Researcher: The target is the ribonuclease P protein component from Candidatus Kaiserbacteria.

Target sequence: MFNKKQRLSRSQFTEYFKKGKRFQTPELALVYNIGTPFSMSVVVGKKVFKNAVDRNRLRRRIYSASKRYFDTKGVFSGSYIIITKPPASKLTRLGTIIVTEQILSKITDRTTS

Starting minibinder: NPEELVEEVKDLMFRAIENARRGEGVEEAIRELKELAGKLSPEELAEVLEFAKEFKAYIEYMSDDEALEEVAEKFIEILKEALEQ

Backbone model:
Amino acid sequence: MFNKKQRLSRSQFTEYFKKGKRFQTPELALVYNIGTPFSMSVVVGKKVFKNAVDRNRLRRRIYSASKRYFDTKGVFSGSYIIITKPPASKLTRLGTIIVTEQILSKITDRTTS
Amino acid sequence: NPEELVEEVKDLMFRAIENARRGEGVEEAIRELKELAGKLSPEELAEVLEFAKEFKAYIEYMSDDEALEEVAEKFIEILKEALEQ
């Protein structure tokens, strides 16, 4: 999890989750909202892993990869919600980094140059 | 118009979960979902089905409440059936 300043309230999460623009890979979905204060959330459902320990581990891996990517790209605004799909259960540590960067690049590369 | 129907489905899912959280029945929401699904194109049905799967993951993230998770799963089942028809 990001620090308290970067956490969404339940009502903010609900609004952004419902209204955000969606991007997909086989393993992940990304819900993006432009023009908001920066926030990052990672959702791992029970279809990916039935036990909480595995879900928490995957969540932390995606969160860490995302934070590094955003710090490298200098991203300071927008709401990013990553949702895992069942194929994510097969991701290695390296695969998690690659797929996380892949889906986030769908937003950051639109603004390149 | 079609874009409004997709938004109605999304709104219905959130309202149904709030009703279920208060211990209210969801039979009316299920009936409404079936009716709305019948008005959607296959492309719109595929979109709302993906949303329903994401929504179930969200419910699992927000709570460890099996009753709410079952309601979300029922939405997925209804949408899958509608897409297969």

Modeller: All structures and binding outcomes here are computed, not measured.

Researcher: Would p.Phe51Asp make the binder better?

Modeller: Probably not; it looks far worse. Phe51, on the binder's third helix, rests against the target's Phe17, Lys18 and Arg22. With aspartate there, the binder has no reliable predicted placement. A short, charged side chain presumably cannot replace the ring's broad nonpolar surface, even beside two positive residues.

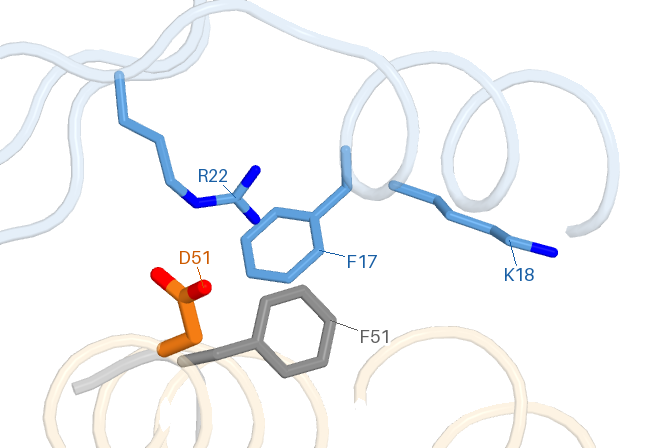
The p.Phe51Asp swap beside target Phe17, Lys18 and Arg22, with the old side chain gray, the new one orange and target residues blue. In every panel, a dashed line is a polar contact in that particular model; the description keeps to bonds found in a majority of the models.

Researcher: Is the p.Ala57His variant a downgrade from the best design so far?

Modeller: Yes, a large predicted downgrade. Ala57, on the same helix, only grazes the target's Val43, Gly45 and Ile83. Histidine leaves the binding arrangement uncertain, which suggests that this spot has little room for a bulky ring.

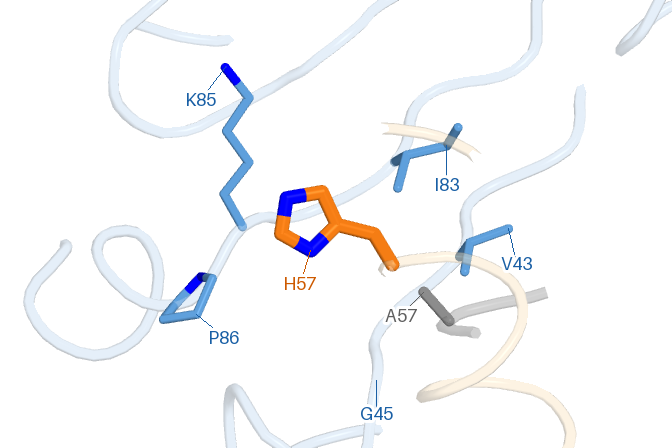
The p.Ala57His swap near target Val43, Gly45 and Ile83.

Researcher: What does p.Lys10Ile/p.Glu54Pro do to affinity?

Modeller: It sharply reduces predicted affinity. Lys10, on the binder's first helix, lies against target Lys18, close to the like charge of Arg22. Glu54, on the third, touches target Phe17 and Ile83, forms a salt bridge with Arg22 and hydrogen-bonds to Gln24. The variant has no dependable modelled fit. Proline removes the charge and may distort the helix, but the two swaps cannot be judged separately.

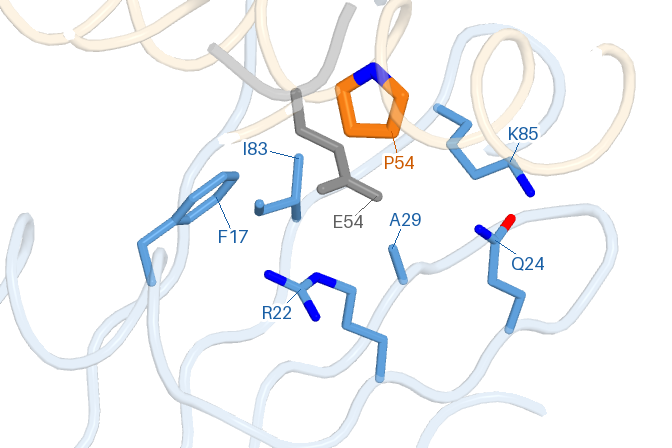
The p.Glu54Pro swap near target Phe17, Arg22, Gln24 and Ile83.

Researcher: Does p.Glu54His give the target a stronger partner?

Modeller: No, a weaker one is predicted. Histidine keeps the contacts with target Phe17 and Ile83, but loses the salt bridge to Arg22 and the hydrogen bond to Gln24, both on a target strand. Filling the space seems insufficient without glutamate's polar interactions.

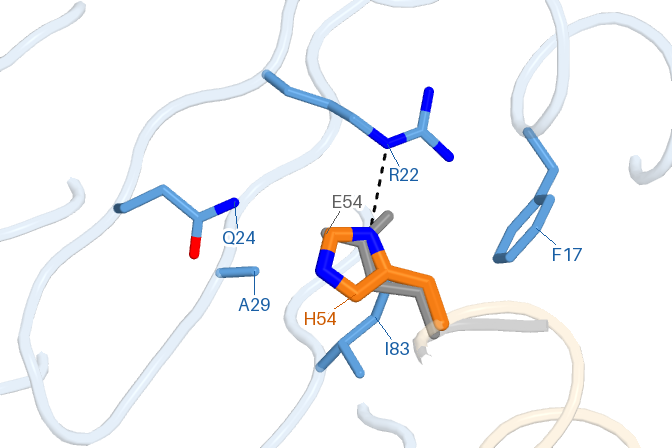
The p.Glu54His swap among target Phe17, Arg22, Gln24 and Ile83.

Researcher: Does p.Phe51Val leave binding intact?

Modeller: No, it impairs predicted binding. Valine still meets the target's Phe17 and Arg22, but no longer reaches Lys18. It is nonpolar like phenylalanine, so the likely shortcoming is that it covers less of this patch.

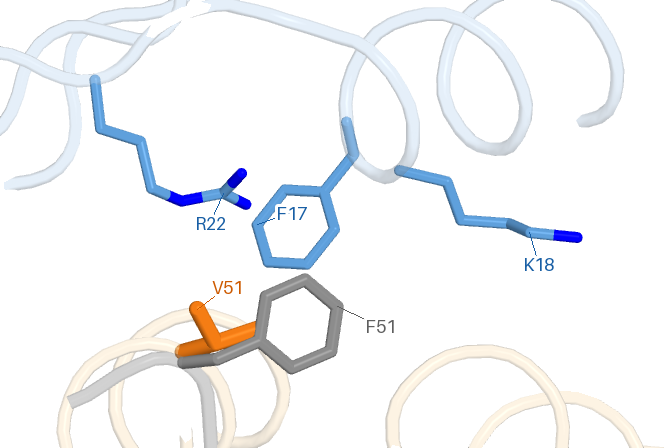
The p.Phe51Val swap beside target Phe17, Lys18 and Arg22.

Researcher: If we make p.Glu54Asn/p.Met62Glu, do we lose affinity?

Modeller: Yes, predicted affinity falls. Like histidine, Asn54 stays against target Phe17 and Ile83 while giving up the bonds to Arg22 and Gln24. Further along the third helix, Met62 leans on target Arg10, whereas glutamate only brushes it despite the opposite charge. The result fits a need for Glu54, though either swap could contribute.

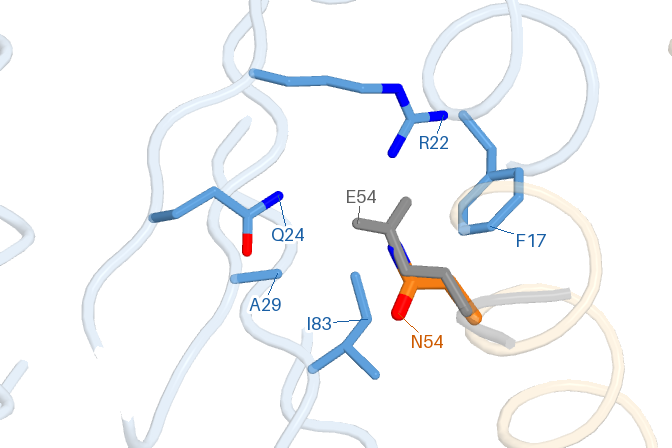
The p.Glu54Asn swap among target Phe17, Arg22, Gln24 and Ile83.

Researcher: Would p.Phe51Thr improve the binder?

Modeller: Probably not; it looks far worse. Threonine retains only target Phe17, losing Lys18 and Arg22. It is about the size of valine but more polar, which may explain why it fares more poorly where a hydrophobic ring normally sits.

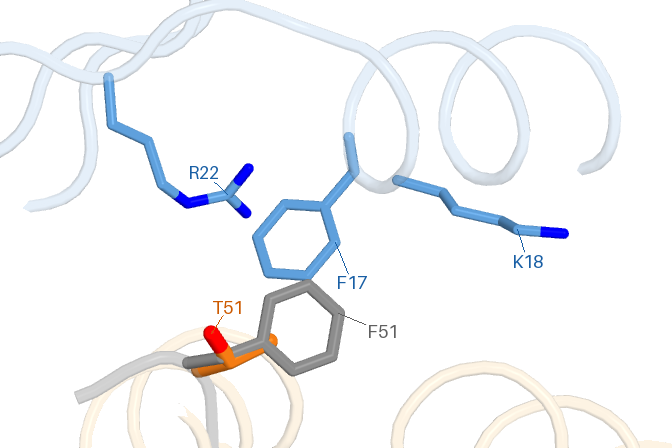
The p.Phe51Thr swap beside target Phe17, Lys18 and Arg22.

Researcher: Should p.Phe55Tyr count as a downgrade?

Modeller: No, it is a predicted upgrade and becomes the best design so far. At this third-helix position, either ring sits against target Phe17, so tyrosine preserves the aromatic contact while adding a hydroxyl. Elsewhere, binder Glu7 gains a salt bridge with target Lys18. A small shift in the fit may be responsible, since the local contacts do not explain the gain.

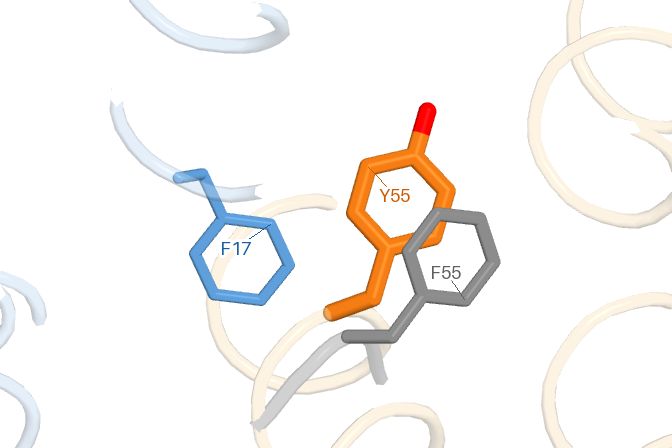
The p.Phe55Tyr swap beside target Phe17.

Researcher: With Tyr55 carried forward, what does p.Glu7Ser do to affinity?

Modeller: It raises predicted affinity, so Ser7 is kept too. On the first helix, the salt bridge from Glu7 to target Lys18 becomes a hydrogen bond from serine. Binder Lys10 settles against Lys18, though also near the positive Arg22, and binder Glu60 loses contact with target Gly45. The smaller side chain may let the first helix sit more snugly; a charge here does not appear essential.

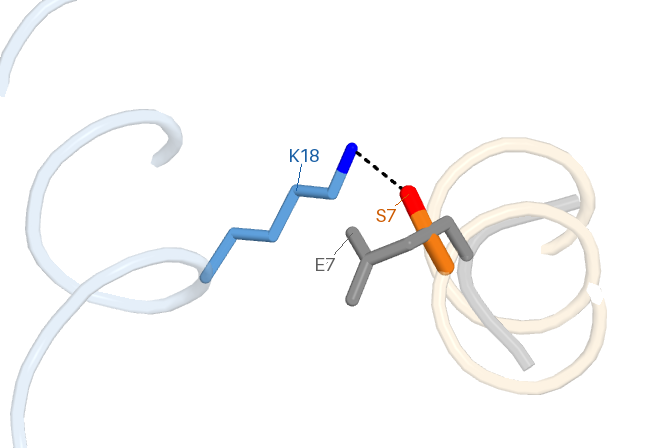
The p.Glu7Ser swap beside target Lys18.

Researcher: Does p.Pro42Lys/p.Tyr61Gln make a stronger partner than the best design so far?

Modeller: Yes, a stronger partner is predicted, and both swaps are carried forward. Position 42, early in the binder's third helix, makes no lasting target contact as proline or lysine. Tyr61, late in that helix, rests on target Val43 and Arg59. Glutamine keeps Arg59 and trades the Val43 contact for hydrogen bonds to the backbone of target Val42 and Val44. Its amide suits exposed backbone where a strand runs into a loop. That is a plausible source of the gain, but neither swap is tested alone.

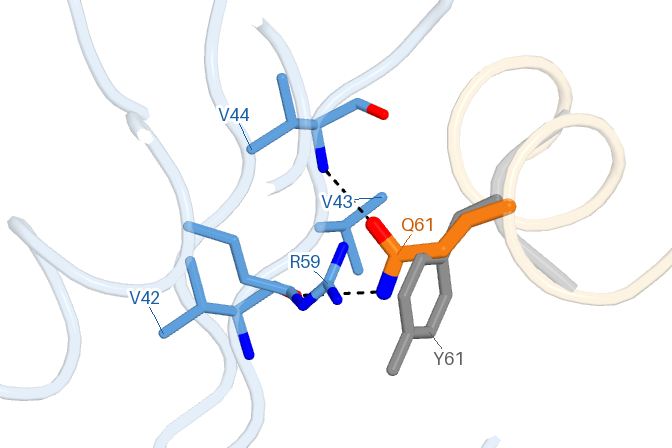
The p.Tyr61Gln swap near target Val42, Val43, Val44 and Arg59.

Researcher: Does binding survive p.Tyr55Val/p.Glu60Trp?

Modeller: No, predicted binding is badly impaired. Tyr55 normally meets target Phe17, while Glu60, also on the third helix, lies along target Lys46 and hydrogen-bonds to its backbone. The variant finds no convincing position on the target. Losing the ring at 55 or crowding the Lys46 loop with tryptophan could each be responsible.

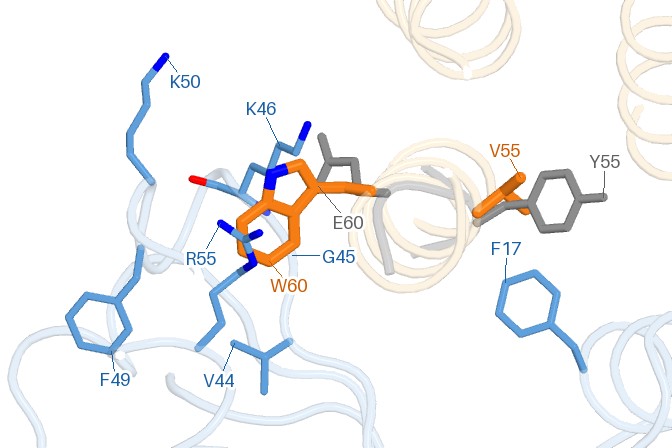
The p.Tyr55Val/p.Glu60Trp variant laid onto the earlier design's pose, near target Phe17, Val44, Gly45 and Lys46.

Researcher: If we make p.Phe51Asp in the best design so far, do we lose affinity?

Modeller: Yes, predicted affinity falls, though this time the binder holds a defined position. Asp51 touches target Phe17 and forms a salt bridge with Arg22, but loses Lys18, as does binder Lys10. Binder Tyr55 gains contact with target Phe13 and a hydrogen bond to Thr14. Even these new interactions apparently cannot make up for the missing ring.

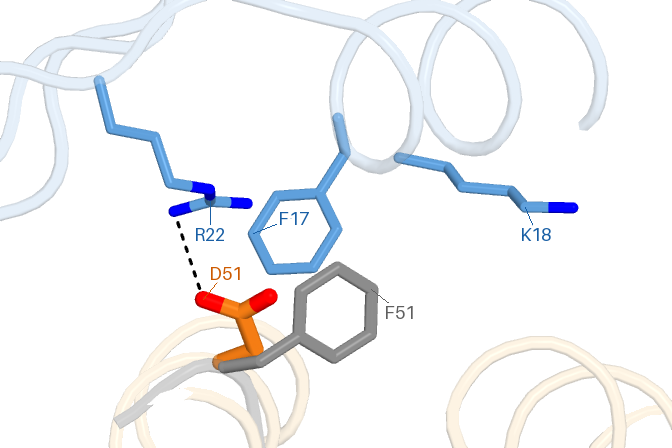
The p.Phe51Asp swap in the later design, beside target Phe17, Lys18 and Arg22.

Researcher: Would p.Met62Gln make the binder better?

Modeller: Probably not; it looks unchanged, so Met62 stays. In this design methionine only skims target Arg7, and glutamine similarly skims Arg10. The position seems too peripheral for this exchange to matter.

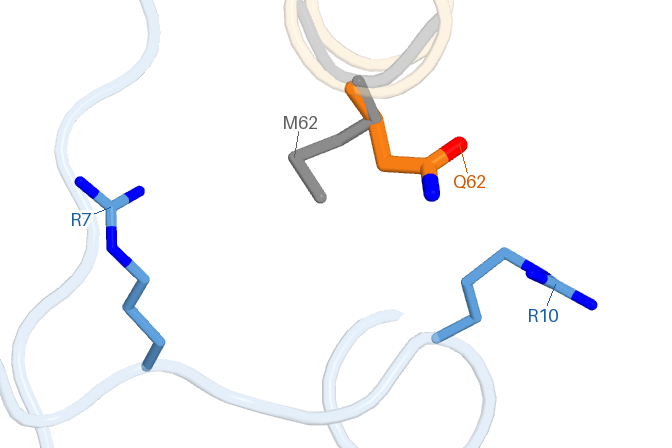
The p.Met62Gln swap near target Arg7 and Arg10.

Researcher: Is p.Ser7Asp/p.Tyr55Ile a step down from the best design so far?

Modeller: Yes, a large predicted step down. Despite its negative charge, Asp7 makes no steady target contact, so serine's hydrogen bond to target Lys18 goes unreplaced. Binder Lys10 also leaves Lys18. Ile55 still touches target Phe17, though a branched side chain may fit it less well than a ring. How much each swap costs is unresolved.

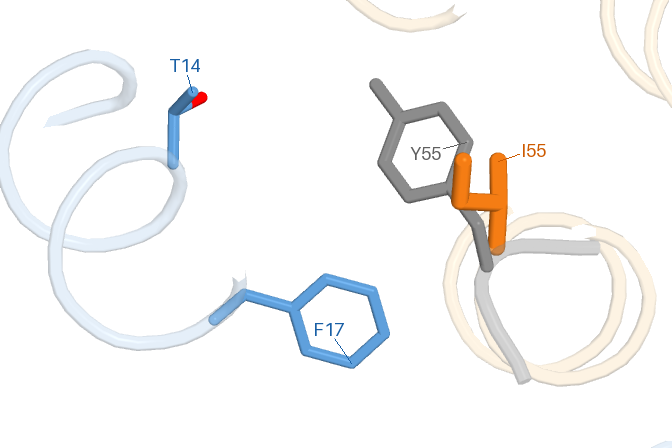
The p.Tyr55Ile swap near target Thr14 and Phe17.

Researcher: How does p.Glu50Trp/p.Phe51Tyr affect affinity?

Modeller: It greatly reduces predicted affinity. Glu50, on the third helix, has a marginal contact with target Lys85, while tryptophan has no persistent partner. Tyr51 keeps the contacts with target Phe17, Lys18 and Arg22, and adds a hydrogen bond to the Lys18 backbone. These contacts do not explain so large a drop. Removing a negative charge near a basic surface or accommodating the hydroxyl might matter, but neither swap is isolated.

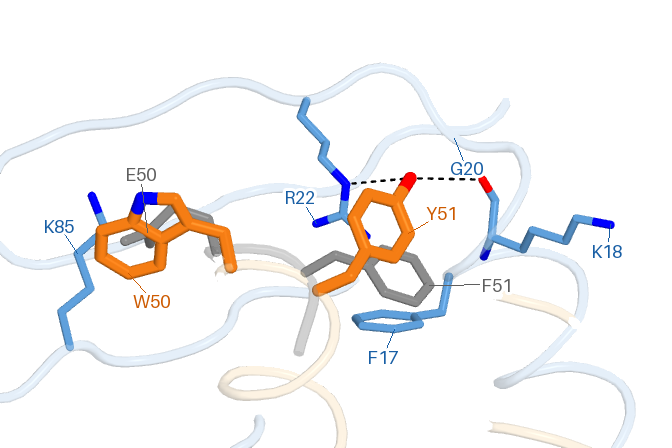
The p.Glu50Trp/p.Phe51Tyr swaps near target Phe17, Lys18, Arg22 and Lys85.

Researcher: Does p.Ala57Met give the target a stronger partner?

Modeller: No, a weaker one is predicted. Alanine's light contacts with target Val43, Gly45 and Ile83 give way to firmer contact with Gly45 alone. Together with the histidine result, this suggests that larger side chains hinder the helix's close approach, even when they are flexible.

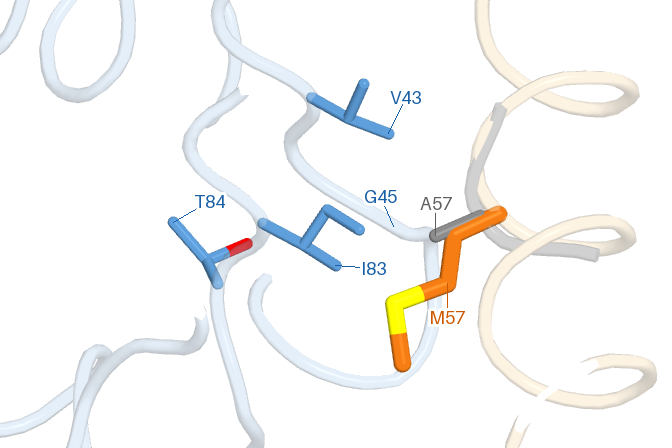
The p.Ala57Met swap near target Val43, Gly45 and Ile83.

Researcher: Which design is best overall?

Modeller: The one carrying p.Glu7Ser/p.Pro42Lys/p.Phe55Tyr/p.Tyr61Gln. It has a well-defined modelled interface and is predicted to bind far better than the start.

Final sequence: NPEELVSEVKDLMFRAIENARRGEGVEEAIRELKELAGKLSKEELAEVLEFAKEYKAYIEQMSDDEALEEVAEKFIEILKEALEQ

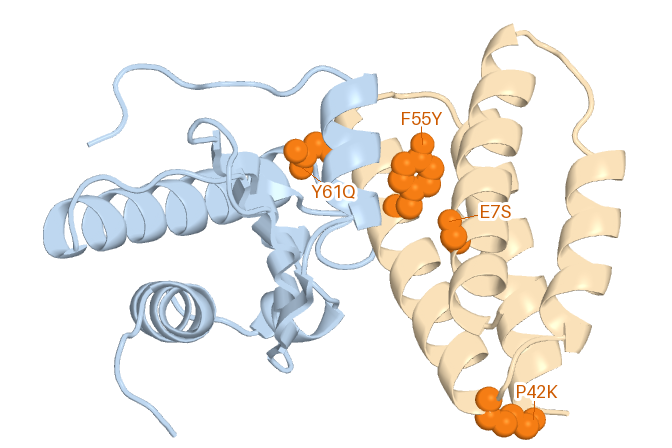
The whole final complex, with the target pale blue, the binder pale orange and side chains that differ from the start as orange spheres.

Researcher: What does this target want from a binder?

Modeller: The predictions favor an aromatic cluster around the target helix bearing Phe13, Phe17 and Lys18. Binder Phe14, Phe51 and Tyr55 gather around Phe17, while Tyr58 meets target Phe13 and Val43. Phenylalanine is preferred over every smaller residue tried at 51, and tyrosine over phenylalanine at 55.

Around that cluster, they favor well-placed polar groups: Glu54 for target Arg22, a small serine at 7 for Lys18, and probably Gln61, tested only alongside Lys42, for the backbone of target Val42 and Val44. The modelled interface also pairs binder Asp11 with target Lys18, binder Glu18 with target Arg10, and binder Glu60, Asp64 and Glu69 with target Lys46, although their individual contributions are untested. Position 62 tolerates methionine or glutamine.

The predictions argue against bulk at 57, shrinking the side chain at 51 and giving up the glutamate at 54. They also caution against adding acids merely because the target is basic, since even a new salt bridge can come with weaker predicted binding when it costs a well-fitted ring.